# Nanobody substitutions against a Planococcus Rep WH1 domain protein

The target is the Initiator Rep protein WH1 domain-containing protein from Planococcus.

Target sequence: MGVFILEHQIINEGKYMMEIYQGNALTEMEKKIIFIVASLVNKTDQEDQTYELPIDELYRFLELEGLNSHLQFKEIIDELMSKVVEIPREDGGWLMTHWLASVKYIKDTEVIQFTFSSKLMPYFLQLKRYLFNCKS

Starting nanobody, numbered sequentially: QVQLQESGGGLVQAGGSLRLSCAASGRTSSVLIMAWFRQTPGKEREFVAAINNLFGSPLYADSVKGRLTISRGNAKNTVSLQMNVLKPDDTAVYYCAAISLNNLGIYGYWGQGTQVTVSS

The two are predicted to dock like this:
């Protein structure tokens, strides 16, 4: 009974995050970043999971090239991390957070490391399922 | 822009195994997600599994969990579907599909399909 109730809550609450994603709150570049991060999330991930991407691969997908690519990426991340996400909860409360908790450039290994709040894990999993299962 | 080619289909007895492969060619640099779908006659195309092309993070349909495994292949821009403990219900045409970052949320590229037939 509790598991069934929680599942319905997560489905309904996750619709708000998907609506924000689909709407005009995010730029196209920000949507690409969130898509990439969501695509890496797994059910078995740890509560403190980090998600790493080689910077060359990430910049290639984002079509960031040339001498100013690091500055451009940092500006995109700065804007994305300033955006608040509010998820109305089925219990009458709310969750207020950001899409990402941190973005870290690790120069020695040339990776970008992403994190998000563990409270968003079920919603990111729902987003992944939506994005991977979408049809033409 | 992106061409997908499946291989590895065929006839197999129930309880057996097959390994499908899909190779992407063309403008593959923007391909993020590669996936397998299947279709039986008279039914809609069904999602089977997908994988992130960068790190191999997979997603499975509930109906195939534990029996089918999607993975990146050894060759660049290749994915495989390992199919174990096959059942007659797994008989279908299996299609490879891909999502490009240039058209997010849409499987814009499809292979021609490969037949898998599981006999009892």
């Amino acid at each position: 009974m509790g598991v069934f109730i929680l599942e319905h809550q997560i489905i309904n609450e996750g619709k708000y995050m998907m609506e924000i994603y689909q709407g005009n709150a995010l730029t196209e570049m920000e949507k690409k970043i969130i898509f990439i991060v969501a695509s890496l999330v797994n059910k078995t991930d740890q509560e403190d999971q980090t998600y790493e991407l080689p910077i060359d691969e990430l910049y290639r997908f984002l079509e960031l090239e040339g001498l100013n690519s690091h500055l451009q990426f940092k500006e995109i991340i700065d804007e994305l991390m300033s955006k608040v996400v509010e998820i109305p909860r089925e219990d009458g409360g709310w969750l207020m957070t950001h899409w990402l908790a941190s973005v870290k450039y690790i120069k020695d290994t040339e990776v970008i490391q992403f994190t998000f709040s563990s409270k968003l894990m079920p919603y990111f999993l729902q987003l992944k399922r939506y994005l991977f299962n979408c049809k033409s | 822009q992106v061409q997908l080619q499946e291989s590895g289909g065929g006839l197999v007895q129930a309880g057996g195994s097959l390994r499908l492969s899909c190779a992407a060619s063309g403008r593959t640099s923007s391909v993020l997600i590669m996936a397998w779908f299947r279709q039986t006659p008279g039914k809609e195309r069904e999602f089977v599994a997908a994988i992130n092309n960068l790190f191999g993070s997979p997603l499975y349909a509930d109906s195939v969990k534990g029996r089918l495994t999607i993975s990146r292949g050894n060759a660049k821009n290749t994915v495989s579907l390992q199919m174990n403990v096959l059942k007659p219900d797994d008989t279908a045409v299996y299609y490879c599909a891909a999502i490009s970052l240039n058209n997010l949320g849409i499987y814009g590229y499809w292979g021609q399909g490969t037949q898998v037939t599981v006999s009892s």

All structures and outcomes here were computed rather than measured, with each effect judged by comparing predicted interfaces.

## CDR2 and the surface around target L40

The first mutant combined A50Y and F55N in the binder's CDR2. A50 had rested against target F132, while F55 lay across target L40, E52, L53 and P54. Predicted affinity increased, and this became the working design. Y50 kept the F132 contact and added a hydrogen bond to target K128, whereas N55 only grazed L40. The large ring at 55 was evidently dispensable, although neither substitution could be credited alone.

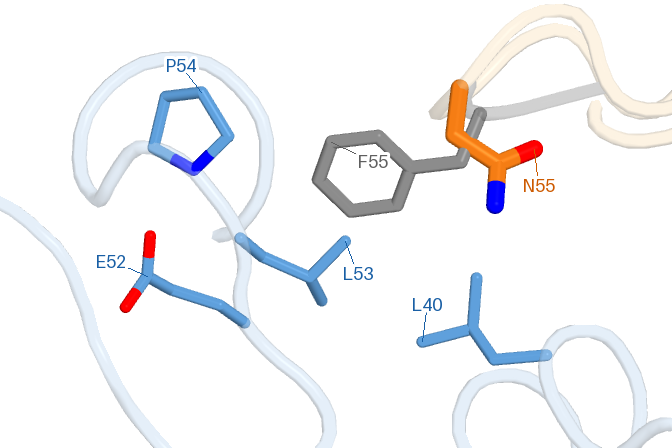
F55N beside target L40, E52, L53 and P54, with the old side chain gray, the new one orange and target residues blue. These views use one predicted model apiece and draw its polar contacts as dashes; some don't hold up in repeat predictions, and the text doesn't count them.

Next came L59R in CDR2 and G105R in CDR3. L59 had touched target C134, and G105 had brushed target F35 and L131. Predicted binding was essentially unchanged, so neither was kept. R59 hydrogen-bonded to the backbone of target L40 and V41 but brought its positive charge near target K128, which may have cancelled the benefit. R105 found no lasting partner.

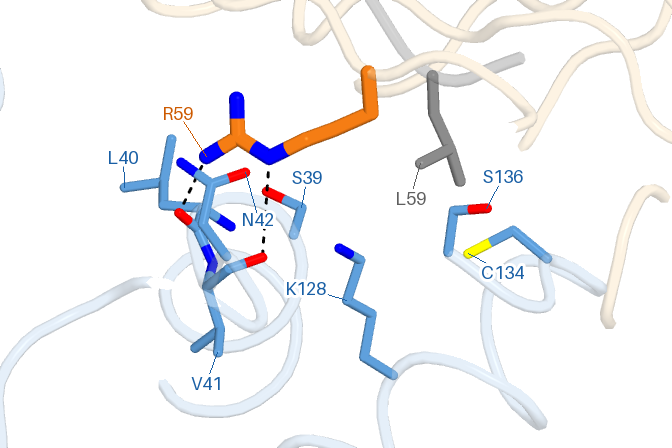
L59R with target L40, V41, N42, K128 and C134.

N52H and L54F enlarged neighbouring CDR2 side chains. N52 had hydrogen-bonded to target S39, and L54 had sat against target I36, L53 and F61. The result was a predicted loss, and the working design stayed as it was. H52 preserved the S39 bond, while F54 left I36 and reached target P54 and E57. A flat ring may have suited this hydrophobic patch less well than leucine, though the histidine could also have been responsible.

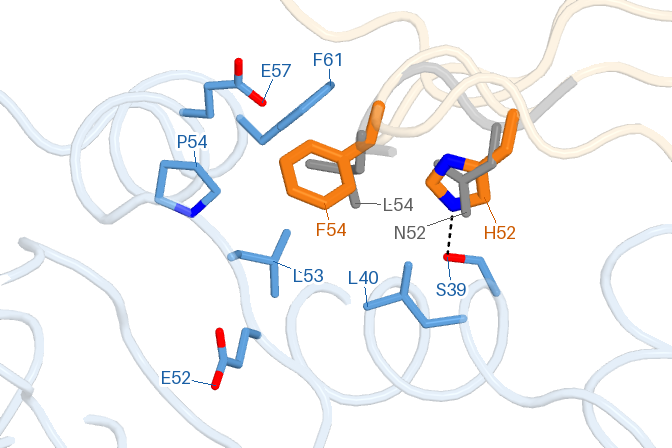
N52H and L54F with target S39, L40, L53, P54, E57 and F61.

## CDR3 and the face formed by target F35 and F132

Y50P was paired with I99Q in CDR3. Binder Y50 had engaged target K128 and F132, and I99 had bridged the rings of target F35 and F132. Predicted affinity decreased, and the pair was dropped. P50 made no stable contact, and Q99 only skimmed the target. A polar amide is a poor replacement for a hydrocarbon between aromatic rings, and proline may also have disturbed the strand leading into CDR2.

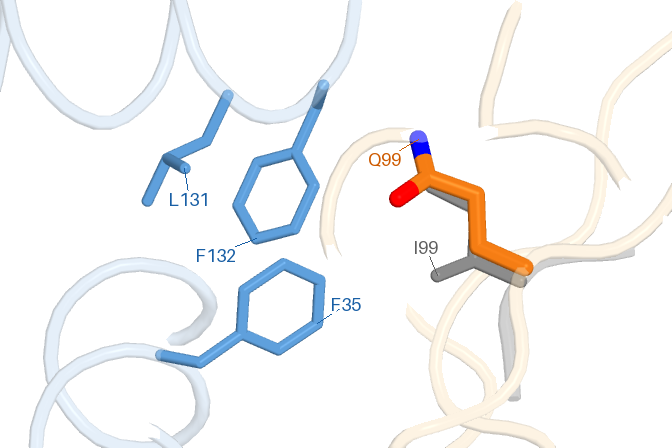
I99Q with target F35, L131 and F132.

The following mutant carried L59W, L104M and Y107I. L59 had contacted target C134, and L104 had lain along target K31, K32 and F35. Y107 had both packed against target F132 and hydrogen-bonded to its backbone. Predicted binding was weaker, so none was retained. W59 reached target N42, K43 and K128, but M104 and I107 both disengaged. The new tryptophan contacts probably could not make up for those lost from CDR3.

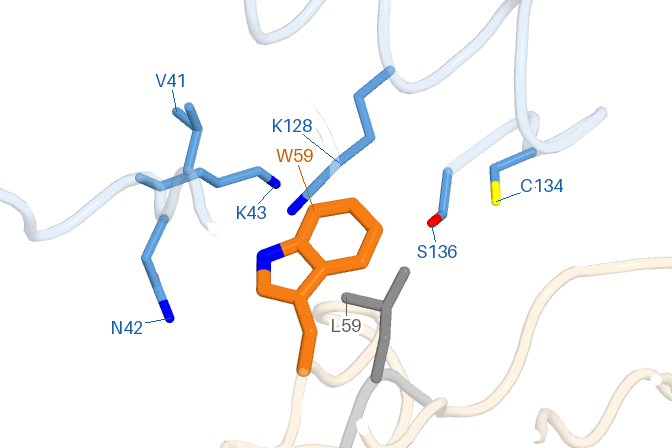
L59W with target N42, K43, K128 and C134.

L32I in CDR1 was tested with N102L and G105D in CDR3. L32 had leaned on target F35 and F61. N102 had only lightly touched target K32 and E63, as had G105 with target F35 and L131. This set gave a predicted loss and was discarded. I32 kept its partners and added target I36, L102 met E63, and D105 had no consistent contact. The contacts offered no clear explanation, though placing leucine against a charged glutamate may have been unfavorable.

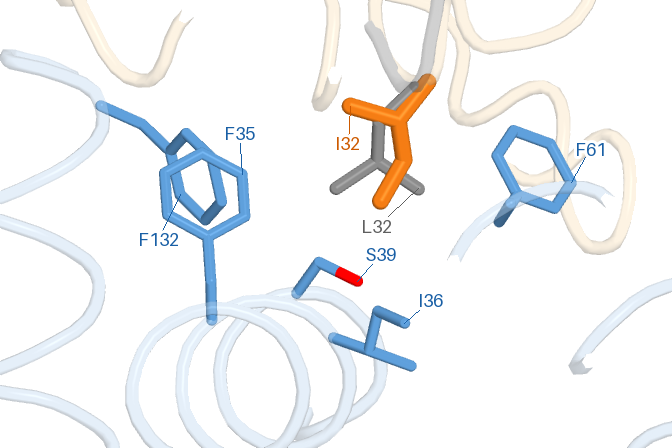
L32I with target F35, I36 and F61.

Y50K and I99L revisited the tyrosine that engaged target K128 and F132 and the isoleucine that spanned target F35 and F132. Predicted affinity hardly moved, and the working design was left alone. K50 sat near the like-charged K128, L99 held only F35, and binder Y107 lost its hydrogen bond to the F132 backbone. The contacts did not explain this tolerance, but it suggested that the Y50 hydrogen bond was not essential.

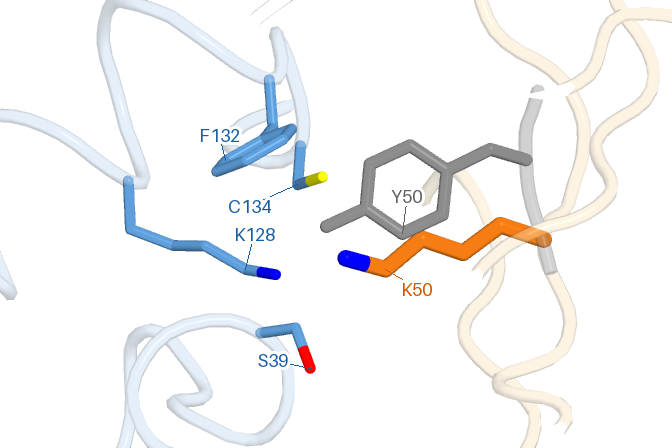
Y50K with target S39, K128, F132 and C134.

L54Y and L104F each replaced a binder leucine with an aromatic residue. L54 had touched target I36, L53 and F61, and L104 had touched target K31, K32 and F35. Predicted affinity decreased, and both leucines stayed. F104 kept the same partners, but Y54 retained only L53, and binder S29 lost its backbone hydrogen bond to target R60. That pointed toward a poor fit at 54, without isolating it.

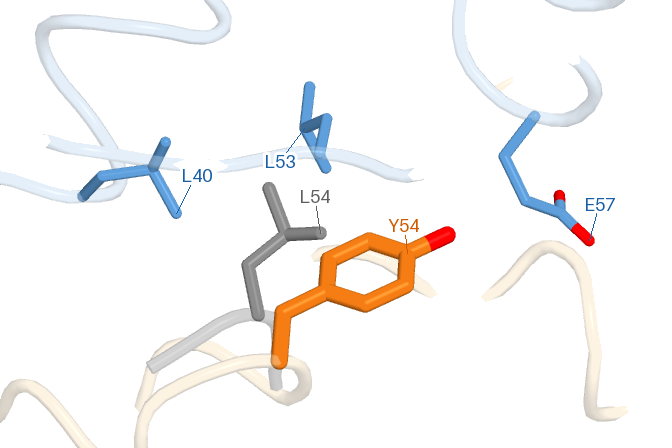
L54Y with target L40, L53 and E57, with the old binder laid onto the new pose.

Y50A restored the original alanine and came together with L104P. Y50 had bonded to target K128 and rested on F132, while L104 had covered target K31, K32 and F35. There was a predicted gain, making this the new working design. A50 still touched F132, and P104 kept only F35. Elsewhere, binder N55, L59 and L101 picked up target L40, F132 and K32, respectively. Proline may have steadied CDR3, or the smaller side chains may have let the surfaces settle together. Either way, the tyrosine at 50 was not needed in this context.

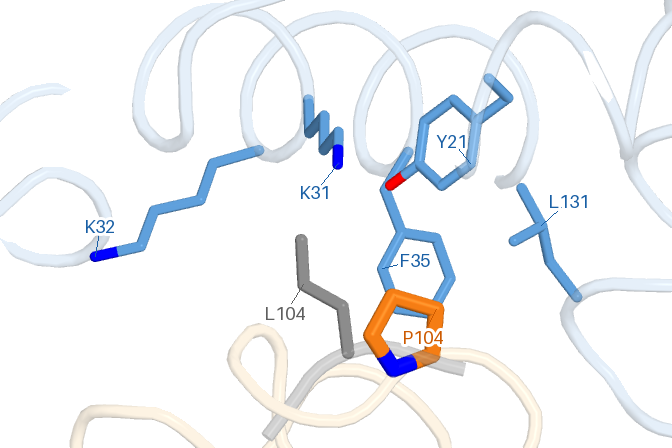
L104P with target K31, K32, F35 and L131.

## CDR2 and the stretch from target K128 to C134

N53L and P58A both altered CDR2. N53 had no regular target partner, and the backbone of P58 had hydrogen-bonded to target K128. Predicted binding stayed about level, and the pair was not adopted. L53 of the binder remained out of contact, and A58 only brushed target N42 and K128. A new hydrogen bond from binder N55 to the target L40 backbone may have offset the lost one.

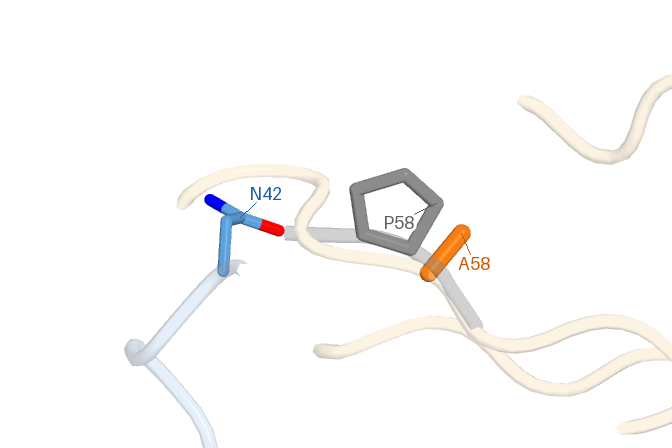
P58A beside target N42.

A50I was combined with Y107M. A50 had touched target F132, while Y107 had packed against target F132 and N133 and bonded to the F132 backbone. Predicted affinity fell sharply, and the mutant was set aside. I50 made no dependable contact, M107 barely reached target L131, and binder L59 came away from target F132 and C134. Several holds on this part of the target disappeared together, which probably accounted for the size of the drop. Methionine offers neither the ring nor the hydroxyl of tyrosine.

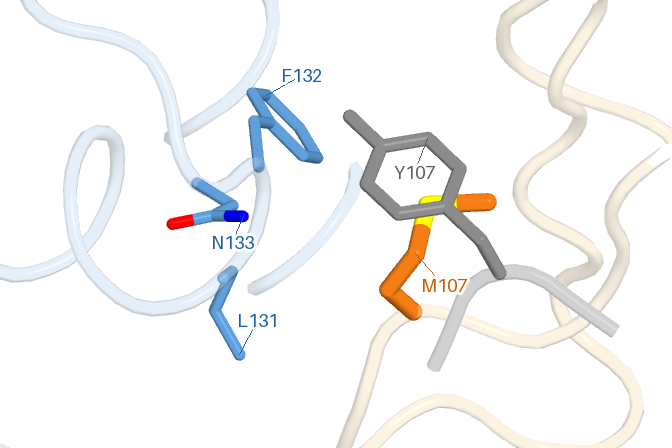
Y107M with target L131, F132 and N133.

N55G and I99V each trimmed a binder side chain. N55 had rested on target L40, and I99 on target F35 and F132. A large predicted loss followed, so the working design stood. G55 scarcely touched L40, V99 kept only F35, and binder G105 lost a backbone hydrogen bond with target L131. Leucine at 99 had also given up F132 with no overall cost, so that contact alone was an unlikely explanation. The smaller bulk of valine or the added flexibility of glycine may have mattered.

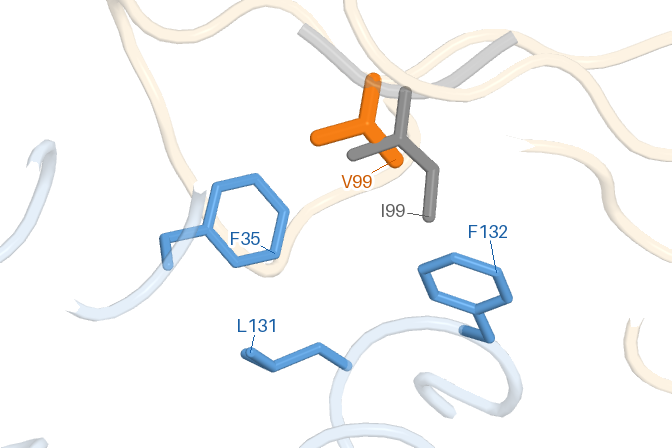
I99V with target F35, L131 and F132.

I33E in CDR1 and L54K in CDR2 introduced charges. I33 had contacted target F35 and F132, and L54 had contacted target I36, L53 and F61. Predicted binding was much weaker, and neither was kept. The mutant could not be placed reliably on the target, so its contacts were unknown. A plausible cause was the cost of stripping water from charged groups to bury them against hydrophobic surfaces.

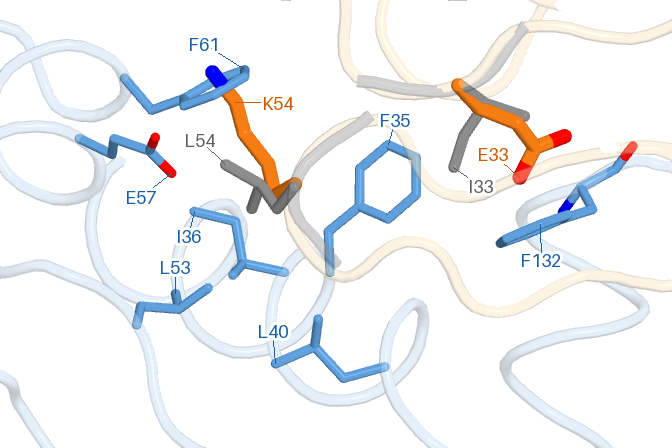
I33E and L54K, laid onto the earlier design's pose, with target F35, I36, L53, F61 and F132.

N53L and P58A then returned, joined by S57E. Binder S57 had touched target L40 and hydrogen-bonded to target N42 and K128, P58 had bonded to K128 through its backbone, and N53 had no steady partner. Predicted affinity increased, and all three entered the working design. E57 formed a salt bridge with K128, while binder L53 and A58 stayed clear of the target. In CDR1, S29 gained a hydrogen bond to target E63 and S30 gained one to the target F61 backbone. Because the other two substitutions had been neutral on the same working design, S57E was the likely source of the gain, at least in their company. Its negative charge complemented the target lysine.

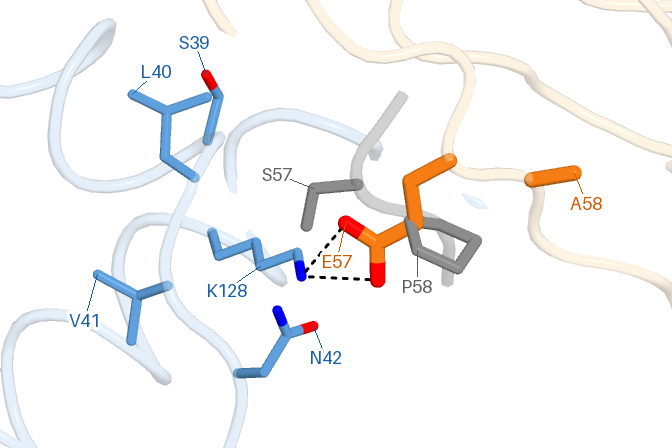
S57E and P58A with target L40, N42 and K128.

## CDR1 and the region around target F61

S30D was tried with L54Y. Binder S30 had hydrogen-bonded to target E63 and the F61 backbone, and L54 now sat among target L40, L53 and F61. Predicted binding weakened, and the pair was rejected. The binder shifted on the target, D30 lost its contacts, and Y54 again held only L53. Aspartate cannot normally donate the hydrogen bonds that serine can and may have been repelled by E63, while tyrosine again appeared to fit poorly.

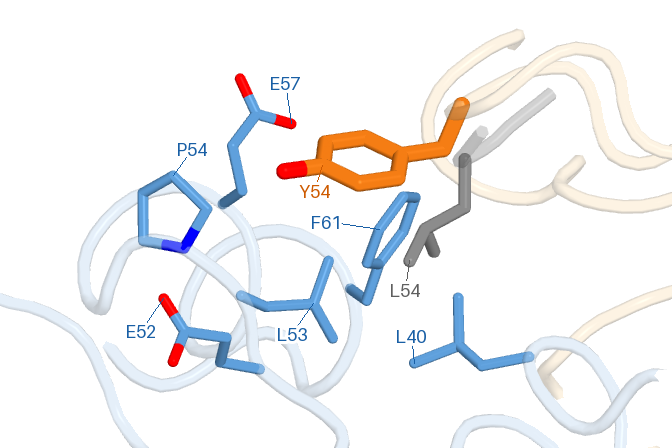
L54Y with target L40, L53, E57 and F61.

Another mutant brought together L54I and I99Y. L54 had contacted target L40, L53 and F61, and I99 had by now settled against target L131 and F132. The outcome was a predicted loss, leaving the working design intact. I54 kept the same partners, but Y99 exchanged F132 for target F35. Binder P104 lost F35, and G105 lost its backbone hydrogen bond to target N133. The bulky ring may have displaced CDR3, a cost apparently not repaid by a new salt bridge between binder R27 and target E63.

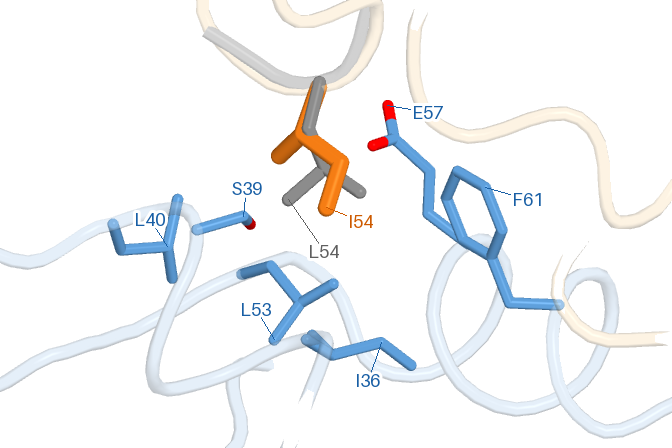
L54I with target I36, L40, L53 and F61.

L32Y was paired with Y107I. Binder L32 had lain against target F61 and L131, and Y107 had held target F132 and N133, including the hydrogen bond to the F132 backbone. Predicted affinity decreased steeply, and neither substitution was carried forward. No trustworthy binding arrangement emerged. Tyrosine may have crowded position 32, and the result also matched the earlier losses in mutants lacking Y107.

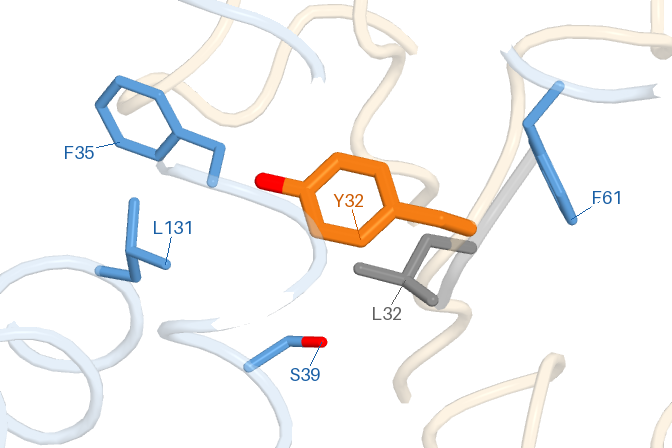
L32Y with target F35, S39, F61 and L131.

S30H and L101W enlarged residues in CDR1 and CDR3. S30 had bonded to target E63 and the F61 backbone, while L101 had nestled against target K32, I36 and F61. Predicted binding was far weaker, so both were discarded. H30 kept only the E63 bond, and W101 traded I36 and F61 for target E28 and F35. Binder S29 lost its bond to target R60, and binder I33 and I99 both left target L131. Tryptophan was probably too large for the leucine's site, although histidine may have contributed.

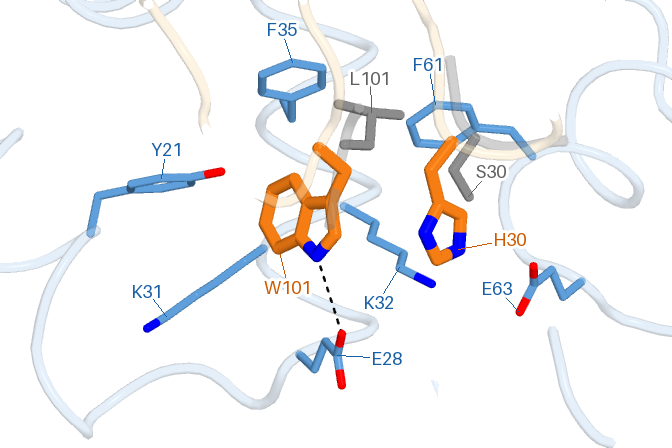
S30H and L101W with target E28, K32, F35, F61 and E63.

## The whole interface and what the target favors

The best design carried N53L, F55N, S57E, P58A and L104P. Its predicted binding was much stronger than that of the starting nanobody, and its interface was modelled with confidence.

Final sequence: QVQLQESGGGLVQAGGSLRLSCAASGRTSSVLIMAWFRQTPGKEREFVAAINLLNGEALYADSVKGRLTISRGNAKNTVSLQMNVLKPDDTAVYYCAAISLNNPGIYGYWGQGTQVTVSS

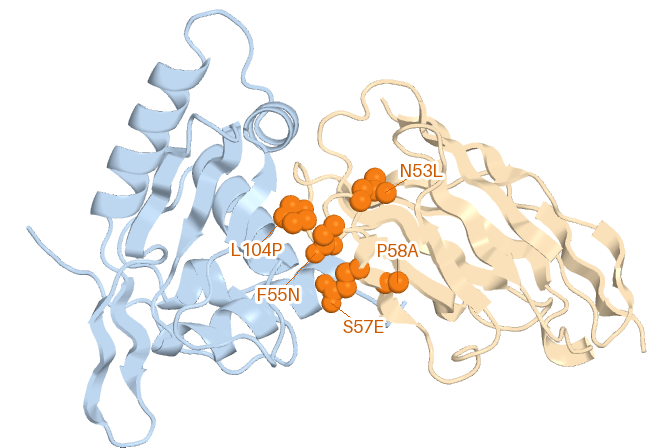
The whole final complex, with the target pale blue, the binder pale orange and the side chains that differ from the start shown as orange spheres.

The predictions favor medium-sized aliphatic side chains over the target's hydrophobic face. Binder L32, I33 and I99 covered target F61, L131 and F132 between them, L54 sat among target L40, L53 and F61, and L101 met target K32, I36 and F61. They also favor tyrosine at 107 against target F132 and N133, and were compatible with proline at 104 against target F35.

Around that core, the predictions favor well-matched polar groups. The best-supported addition was glutamate at binder position 57, opposite target K128. Small hydrogen-bonding residues suited the remaining sites, with binder S29 and S30 facing target R60, F61 and E63, and N52 facing target S39. Binder positions 50 and 55 did not need aromatic rings.

The predictions argue against charges at binder positions 33 and 54, aromatic rings at 32, 54, 99 and 101, an acid at 30 near target E63, and removal of Y107. Since these substitutions were always made alongside others, the patterns that recurred are the firmest guides: keep leucine at 54 and tyrosine at 107.